The target was an excisionase-family DNA-binding domain protein from Ktedonobacterales: MEDENFLTIEEACARLKISRRTLERYTTNGRIRRYRRGVRVYYKSSDVDKLEQELEEYKPEDLQEDK

The starting design was an antibody Fv, with heavy-chain and light-chain variable domains: VH: QVHLQQSGAELLRPGTSVKMSCKASGYTGTNYDMGWTKQRPGHGLEWIGDIESVFGETNYNEKFKGKATLTADKSSSTAYMQFSSLTSEDSAIYYCAREQYDEEDDQDVTYWGQGTSVTVSS VL: DIILTQDELSNPVTSGESVSISCRSSKSSLDSDFANDVNWFLQRPGQSPQLLIYLISKRASGVSDRFSGSGSGTDFTLEISRVKAEDVGVYYCQQAFGLPLTFGGGTKLEIK

Co-folded model of the target and the binder:
Amino acid sequence: MEDENFLTIEEACARLKISRRTLERYTTNGRIRRYRRGVRVYYKSSDVDKLEQELEEYKPEDLQEDK
Amino acid sequence: QVHLQQSGAELLRPGTSVKMSCKASGYTGTNYDMGWTKQRPGHGLEWIGDIESVFGETNYNEKFKGKATLTADKSSSTAYMQFSSLTSEDSAIYYCAREQYDEEDDQDVTYWGQGTSVTVSS
Amino acid sequence: DIILTQDELSNPVTSGESVSISCRSSKSSLDSDFANDVNWFLQRPGQSPQLLIYLISKRASGVSDRFSGSGSGTDFTLEISRVKAEDVGVYYCQQAFGLPLTFGGGTKLEIK
């Protein structure tokens, strides 16, 4: 709780390896919750970690060469 | 580099359905968003909706809800758009566009298909 | 729906000149969670649209530095310096900060 980090849109996209458009869709469809501070949008690092795990479950093995 | 190949031109009767495809080739092993856009002479560009590659989640322009159905087949790297109850208003060129994150350059990249021409005859 | 208005260019442009293309939104992008998601496309005759500028001002890969984008809120501009014959076509702005995504009506660039 005290160590909860928040990520910007750009940081979340880079971490998840998805486009801004895809992150917007996940947010709109409720797959990840956004948080707002003023006009800026943030994501909890723990929520991003959880989504990252879900995305990894669907990646083919041949994707590992691209990393 | 990704290349998008769309299915061929369609000549259809009113009241029928059509399903068009958009097949990706090249280095397609990353997560993506596939959008679909309608273009008619005199009406500019209209966004129909998009589908993301992992969960199959969609967003539709309300104008096209119930009209368009977006699907994707991960094993064939092919996205599909089906239109139902065709009318002359559906005569248009339909484009797919694939958006994905380029990890090496830390930026979004977009690829466009060549378009599918649909003609609905009376 | 968010309406994007693009003005027509009044006259064909002389090769080598600079041109500005405007895009005005019916709703401020600053009211949205994804405030900078405004894009510019070029569609050359008989071709698919081509992304030129995304996030208001970032050039897509392979796009000439003669193209630049700017703006905020409701007013956005595409600048084309040293216009060439290959720049002929229709320029569309697009907003993706609100749903549905919408395009401007297009601005046709012609060279005399």

Numbering runs sequentially along each chain rather than by an antibody scheme. The site combined a basic stretch of the target (K17, R20, R21, R25, R31, R34, R36) with acidic E10 and E24 and nonpolar surfaces around I18, Y26, L55 and Y58. All structures and binding effects here came from calculation, not experiment. Each candidate was built on, and compared with, the incumbent, the best design up to that point.

## Candidate 1

Heavy-chain T58→L with light-chain F34→L left predicted binding about level. In CDR-L1, the phenylalanine had rested against target I9, R20 and E24, whereas leucine kept only E24. Heavy-chain position 58, in CDR-H2, grazed target R25 either way. The ring's extra contacts appeared dispensable.

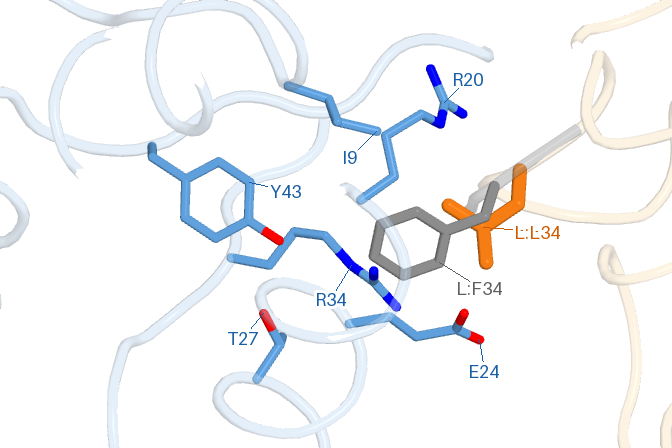
Light-chain F34→L near target I9, R20 and E24, with the old side chain gray, the new one orange and target residues blue. In every panel, a dashed line is a polar contact in that particular model; a bond that most other predictions lack is treated as absent in the text.

## Candidate 2

Heavy-chain E99→K and Y101→Q, both in CDR-H3, were expected to hurt. The lysine gave up a salt bridge to target R21 and put positive charge near that arginine. The glutamine hydrogen-bonded to the backbone of target C13 and I18 but lost the tyrosine's packing on A14. Charge repulsion or reduced packing could have been responsible.

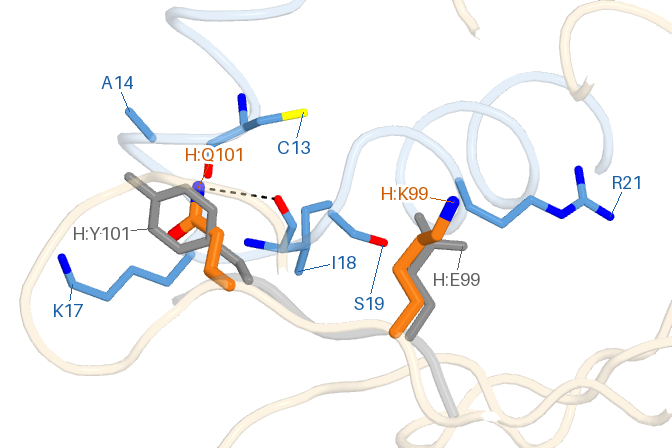
Heavy-chain E99→K and Y101→Q with target A14, K17, I18 and R21.

## Candidate 3

With heavy-chain G29→Y and F55→S, the Fv was far less likely to bind, by the model. No reliable pose emerged. The CDR-H2 phenylalanine had nestled among target Y26, R31, L51, E54, L55 and Y58, a largely nonpolar patch that serine is too small and polar to fill. That was a plausible cause, although replacing glycine could also have strained CDR-H1.

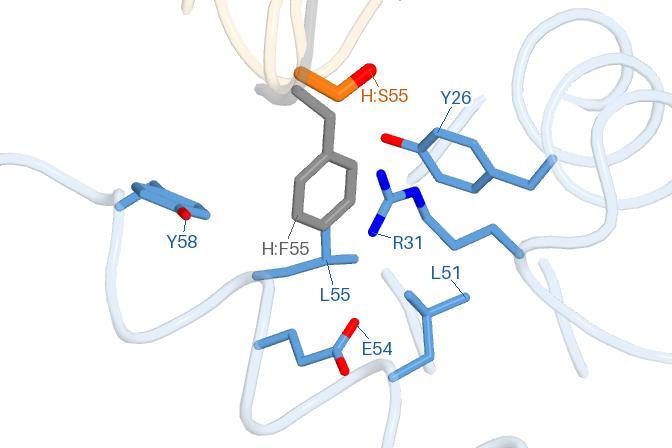
Heavy-chain F55→S, laid onto the earlier pose, among target Y26, L51, L55 and Y58.

## Candidate 4

Heavy-chain N31→V and D108→N scored above the incumbent. In CDR-H1, valine packed against target I18, which asparagine had only brushed. In CDR-H3, the new asparagine preserved the aspartate's contact with target S19 and hydrogen bond to the R20 backbone, so those needed no charge. The nonpolar pairing offered a likely explanation, but neither mutation was tested alone. Both were carried forward.

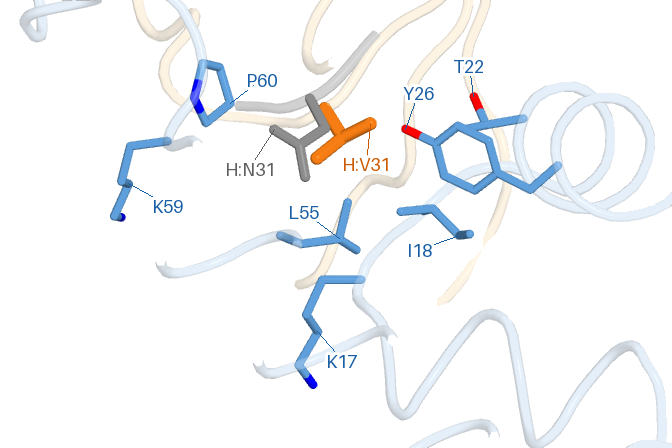
Heavy-chain N31→V beside target I18 and L55.

## Candidate 5

Heavy-chain G26→F plus light-chain N36→Y made no clear difference to predicted binding. The CDR-H1 glycine had skimmed the target's tail at Q64 to D66, and the CDR-L1 asparagine had skimmed target R20. Neither new ring found a lasting partner, so the added bulk seemed to go unused.

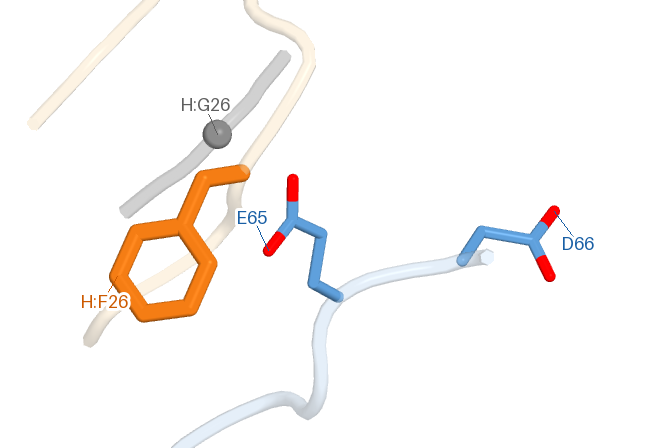
Heavy-chain G26→F with target E65 and D66.

## Candidate 6

The model rated heavy-chain Y32→R with F55→L less likely to bind. Leucine still touched target Y26, R31, L55 and Y58, though perhaps less snugly than a flat ring. In CDR-H1, arginine traded the tyrosine's faint contacts with target T22 and E61 for packing on P60, while adding positive charge near a basic surface. The contacts did not reveal which mutation cost more.

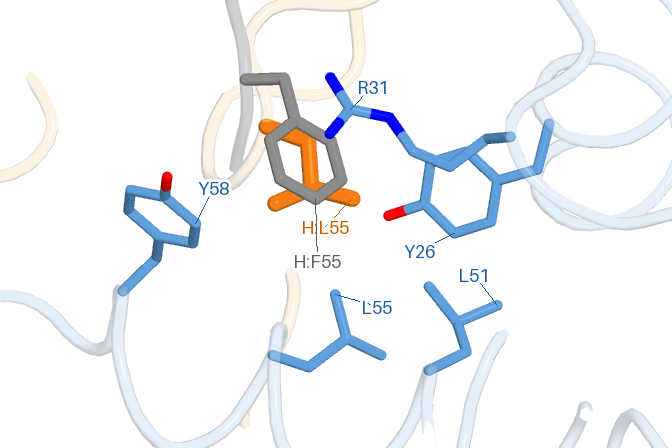
Heavy-chain F55→L against target Y26, R31, L55 and Y58.

## Candidate 7

Heavy-chain Y32→H and N59→Q scored alongside the incumbent. Histidine retained a ring and a glancing contact with target T22. The CDR-H2 glutamine hydrogen-bonded to target R21, where the shorter asparagine had merely approached R25. An exposed hydrogen bond competes with water, which may explain the lack of gain.

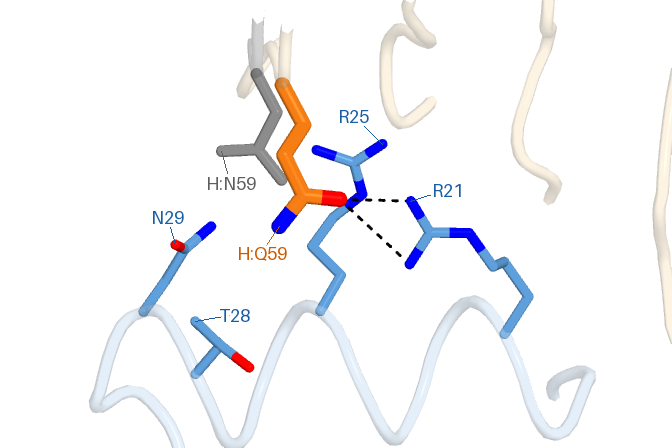
Heavy-chain N59→Q near target R21 and R25.

## Candidate 8

Heavy-chain T28→L with light-chain F34→G was expected neither to help nor to hurt. The CDR-H1 position stayed in loose touch with the target's tail. Glycine surrendered the ring's packing on target I9, E24 and T27 and made a backbone hydrogen bond to R20. Even removing this light-chain side chain appeared tolerable.

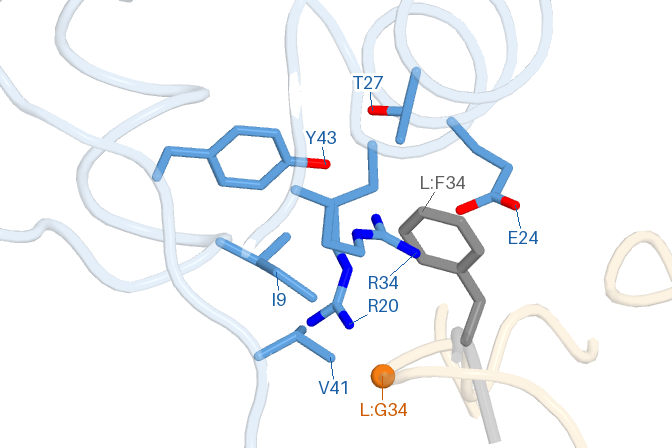
Light-chain F34→G near target I9, R20, E24 and T27.

## Candidate 9

Predicted binding held steady with heavy-chain T58→S and E99→L. Serine, like threonine, hardly reached target R25. In this incumbent the glutamate only packed on target R21, and leucine did likewise while also touching S19. Heavy-chain D50 gained a salt bridge to that arginine. Position 99 thus seemed not to require an acid.

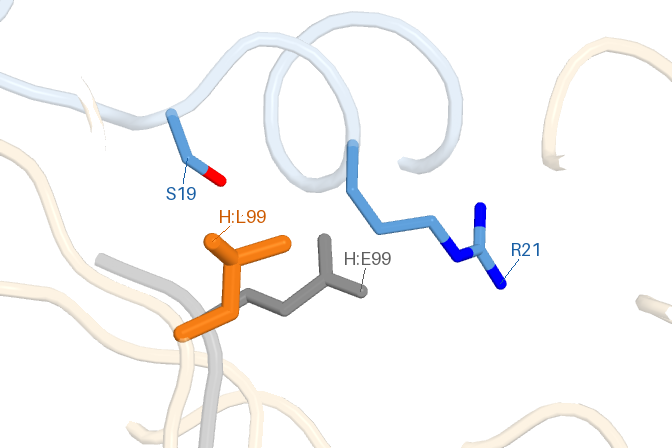
Heavy-chain E99→L against target S19 and R21.

## Candidate 10

Heavy-chain Y32→I and T58→Q scored below the incumbent. Both old residues had been marginal contacts, and neither replacement engaged the target consistently. Elsewhere, heavy-chain F55 shifted from target Y58 toward L51, and heavy-chain E57 lost a backbone hydrogen bond to target R25. Altered loop support was possible, but the contacts gave no clear explanation.

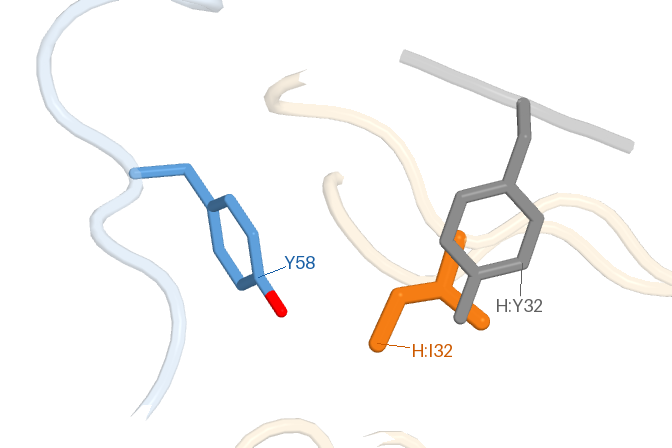
Heavy-chain Y32→I with target Y58, the earlier binder laid onto the new pose.

## Candidate 11

Heavy-chain Y32→K together with V54→E was expected to hurt badly. The CDR-H2 valine had packed on target L55 and Y58. Glutamate kept only Y58 and brought a charge to a nonpolar surface, where shedding water is costly. Lysine made no stable contact. Every candidate with a non-aromatic residue at heavy-chain 32 had scored lower, so both mutations were suspect.

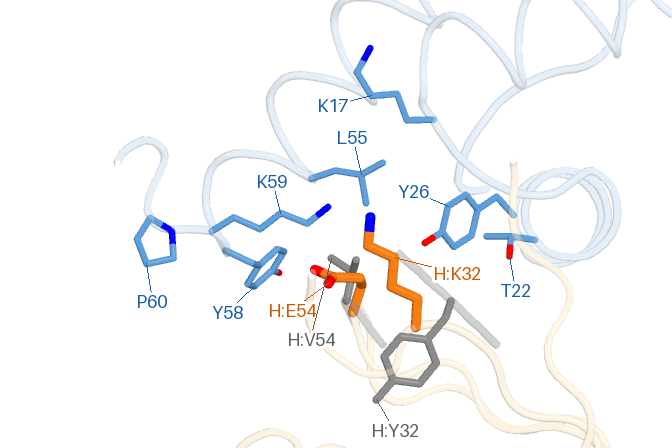
Heavy-chain V54→E and Y32→K with target T22, L55 and Y58.

## Candidate 12

By the model, heavy-chain I51→A with light-chain F34→M was about as likely to bind as the incumbent. The CDR-H2 position remained barely within reach of target R25. Flexible methionine kept the phenylalanine's contacts with target I9 and E24 and exchanged T27 for R20, again suggesting a permissive position.

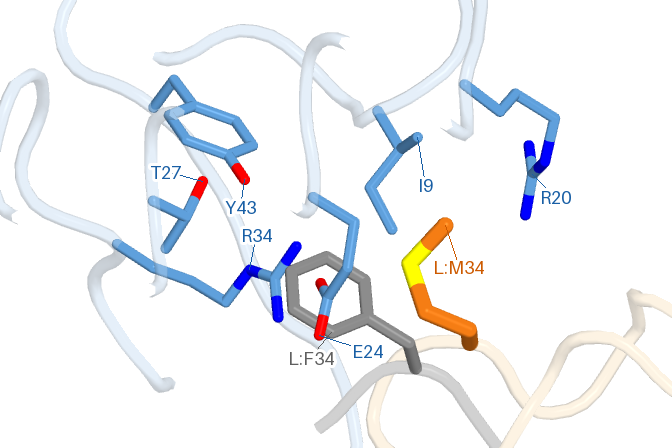
Light-chain F34→M against target I9, R20 and E24.

## Candidate 13

Heavy-chain V54→D and light-chain D33→L made binding less likely in the model. The new aspartate touched target L55 but lost Y58, once more placing an acid on nonpolar surface. In CDR-L1, leucine still met target R34 but forfeited packing on V41 and the salt bridges to R34 and R36. Either mismatch could have accounted for the decline.

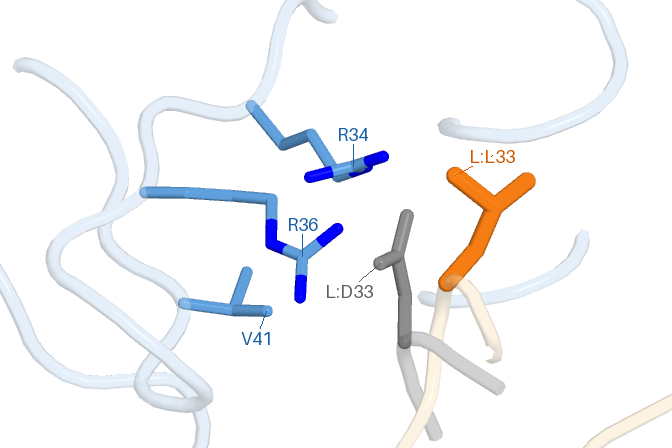
Light-chain D33→L by target R34, R36 and V41.

## Candidate 14

Heavy-chain T30→Q with F55→Y scored on a par with the incumbent. The CDR-H1 glutamine lost a faint contact with target P60. Tyrosine kept the ring against target Y26, R31 and L55, left Y58 and added a hydrogen bond to E54. The patch seemed to accept either aromatic residue.

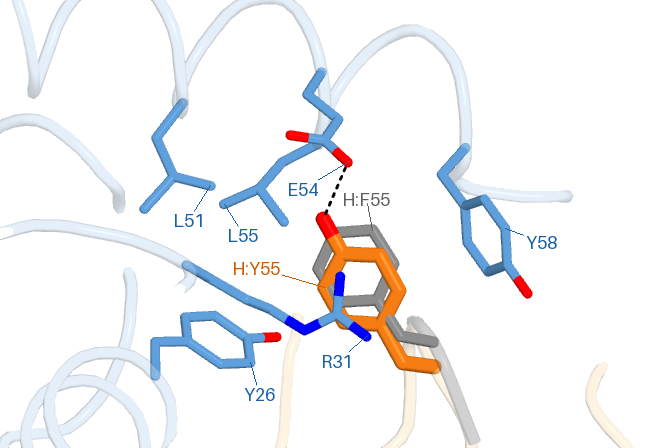
Heavy-chain F55→Y among target Y26, R31, E54 and L55.

## Candidate 15

Heavy-chain Q100→E and Y101→R were expected to help. The glutamate, like the glutamine before it, only grazed target S19. Arginine preserved the tyrosine's packing on target A14, K17 and I18, added C13 and formed a salt bridge with E10. Its long chain apparently supplied both coverage and a charge pairing that glutamine at position 101 could not, though the added acid may also have suited the basic target. The pair entered the incumbent.

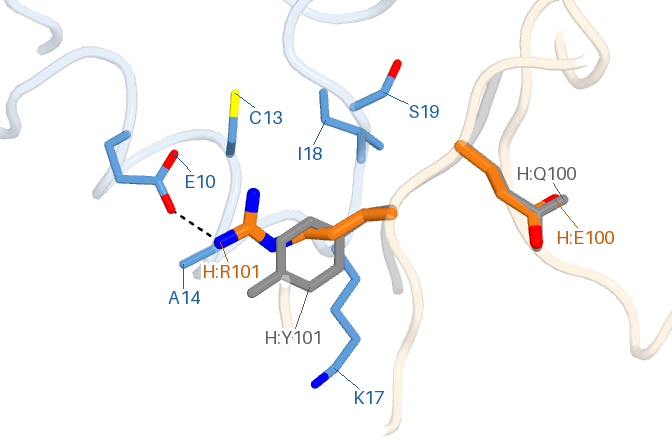
Heavy-chain Q100→E and Y101→R with target E10, C13, A14, K17 and I18.

## Candidate 16

Heavy-chain D33→T with light-chain L101→F was more likely to bind, by the model. In CDR-H1, threonine kept the packing on target R21 and the hydrogen bond to T22 but lost a salt bridge to R25. In CDR-L3, phenylalanine packed on target R21 and R25, where leucine had scarcely reached R21. Heavy-chain D50 and N59 also closed on target R25. Aromatic rings pair well with arginine, and the tighter packing may have outweighed the lost bridge. Both mutations were kept.

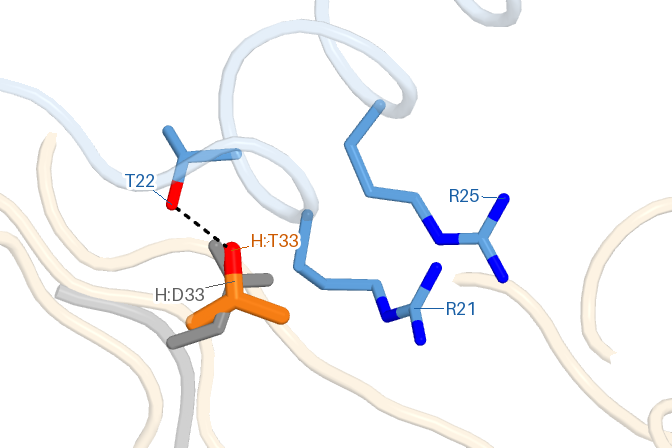
Heavy-chain D33→T beside target R21, T22 and R25.

## The final design and the target's preferences

Candidate 16 was the best overall, with a confidently predicted interface, and scored far above the start. It carried heavy-chain N31→V, D33→T, Q100→E, Y101→R and D108→N, plus light-chain L101→F.

Its sequence was: VH: QVHLQQSGAELLRPGTSVKMSCKASGYTGTVYTMGWTKQRPGHGLEWIGDIESVFGETNYNEKFKGKATLTADKSSSTAYMQFSSLTSEDSAIYYCAREERDEEDDQNVTYWGQGTSVTVSS VL: DIILTQDELSNPVTSGESVSISCRSSKSSLDSDFANDVNWFLQRPGQSPQLLIYLISKRASGVSDRFSGSGSGTDFTLEISRVKAEDVGVYYCQQAFGLPFTFGGGTKLEIK

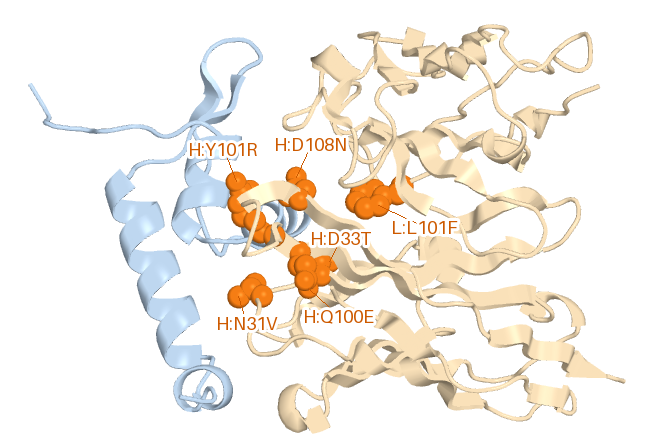
The final complex, with the target pale blue, the binder pale orange and side chains that differ from the start as orange spheres.

Because mutations came in pairs, single-position preferences remained inferences. On the target's nonpolar surfaces, the predictions favored an aromatic residue at heavy-chain 55 and valine at heavy-chain 54 and 31. Around target R21 and R25, they favored phenylalanine at light-chain 101 with threonine at heavy-chain 33. Arginine at heavy-chain 101 suited target E10, and neutral asparagine sufficed at heavy-chain 108.

The best design retained acids at heavy-chain 50 and 57 and light-chain 33, facing target R25, R31 and R34/R36 respectively. Light-chain 34 tolerated varied side chains, and extra bulk near the target's tail brought no predicted gain. The predictions argued against acids at heavy-chain 54, non-aromatic residues at heavy-chain 32 or 55, lysine at heavy-chain 99 and removing the acid at light-chain 33.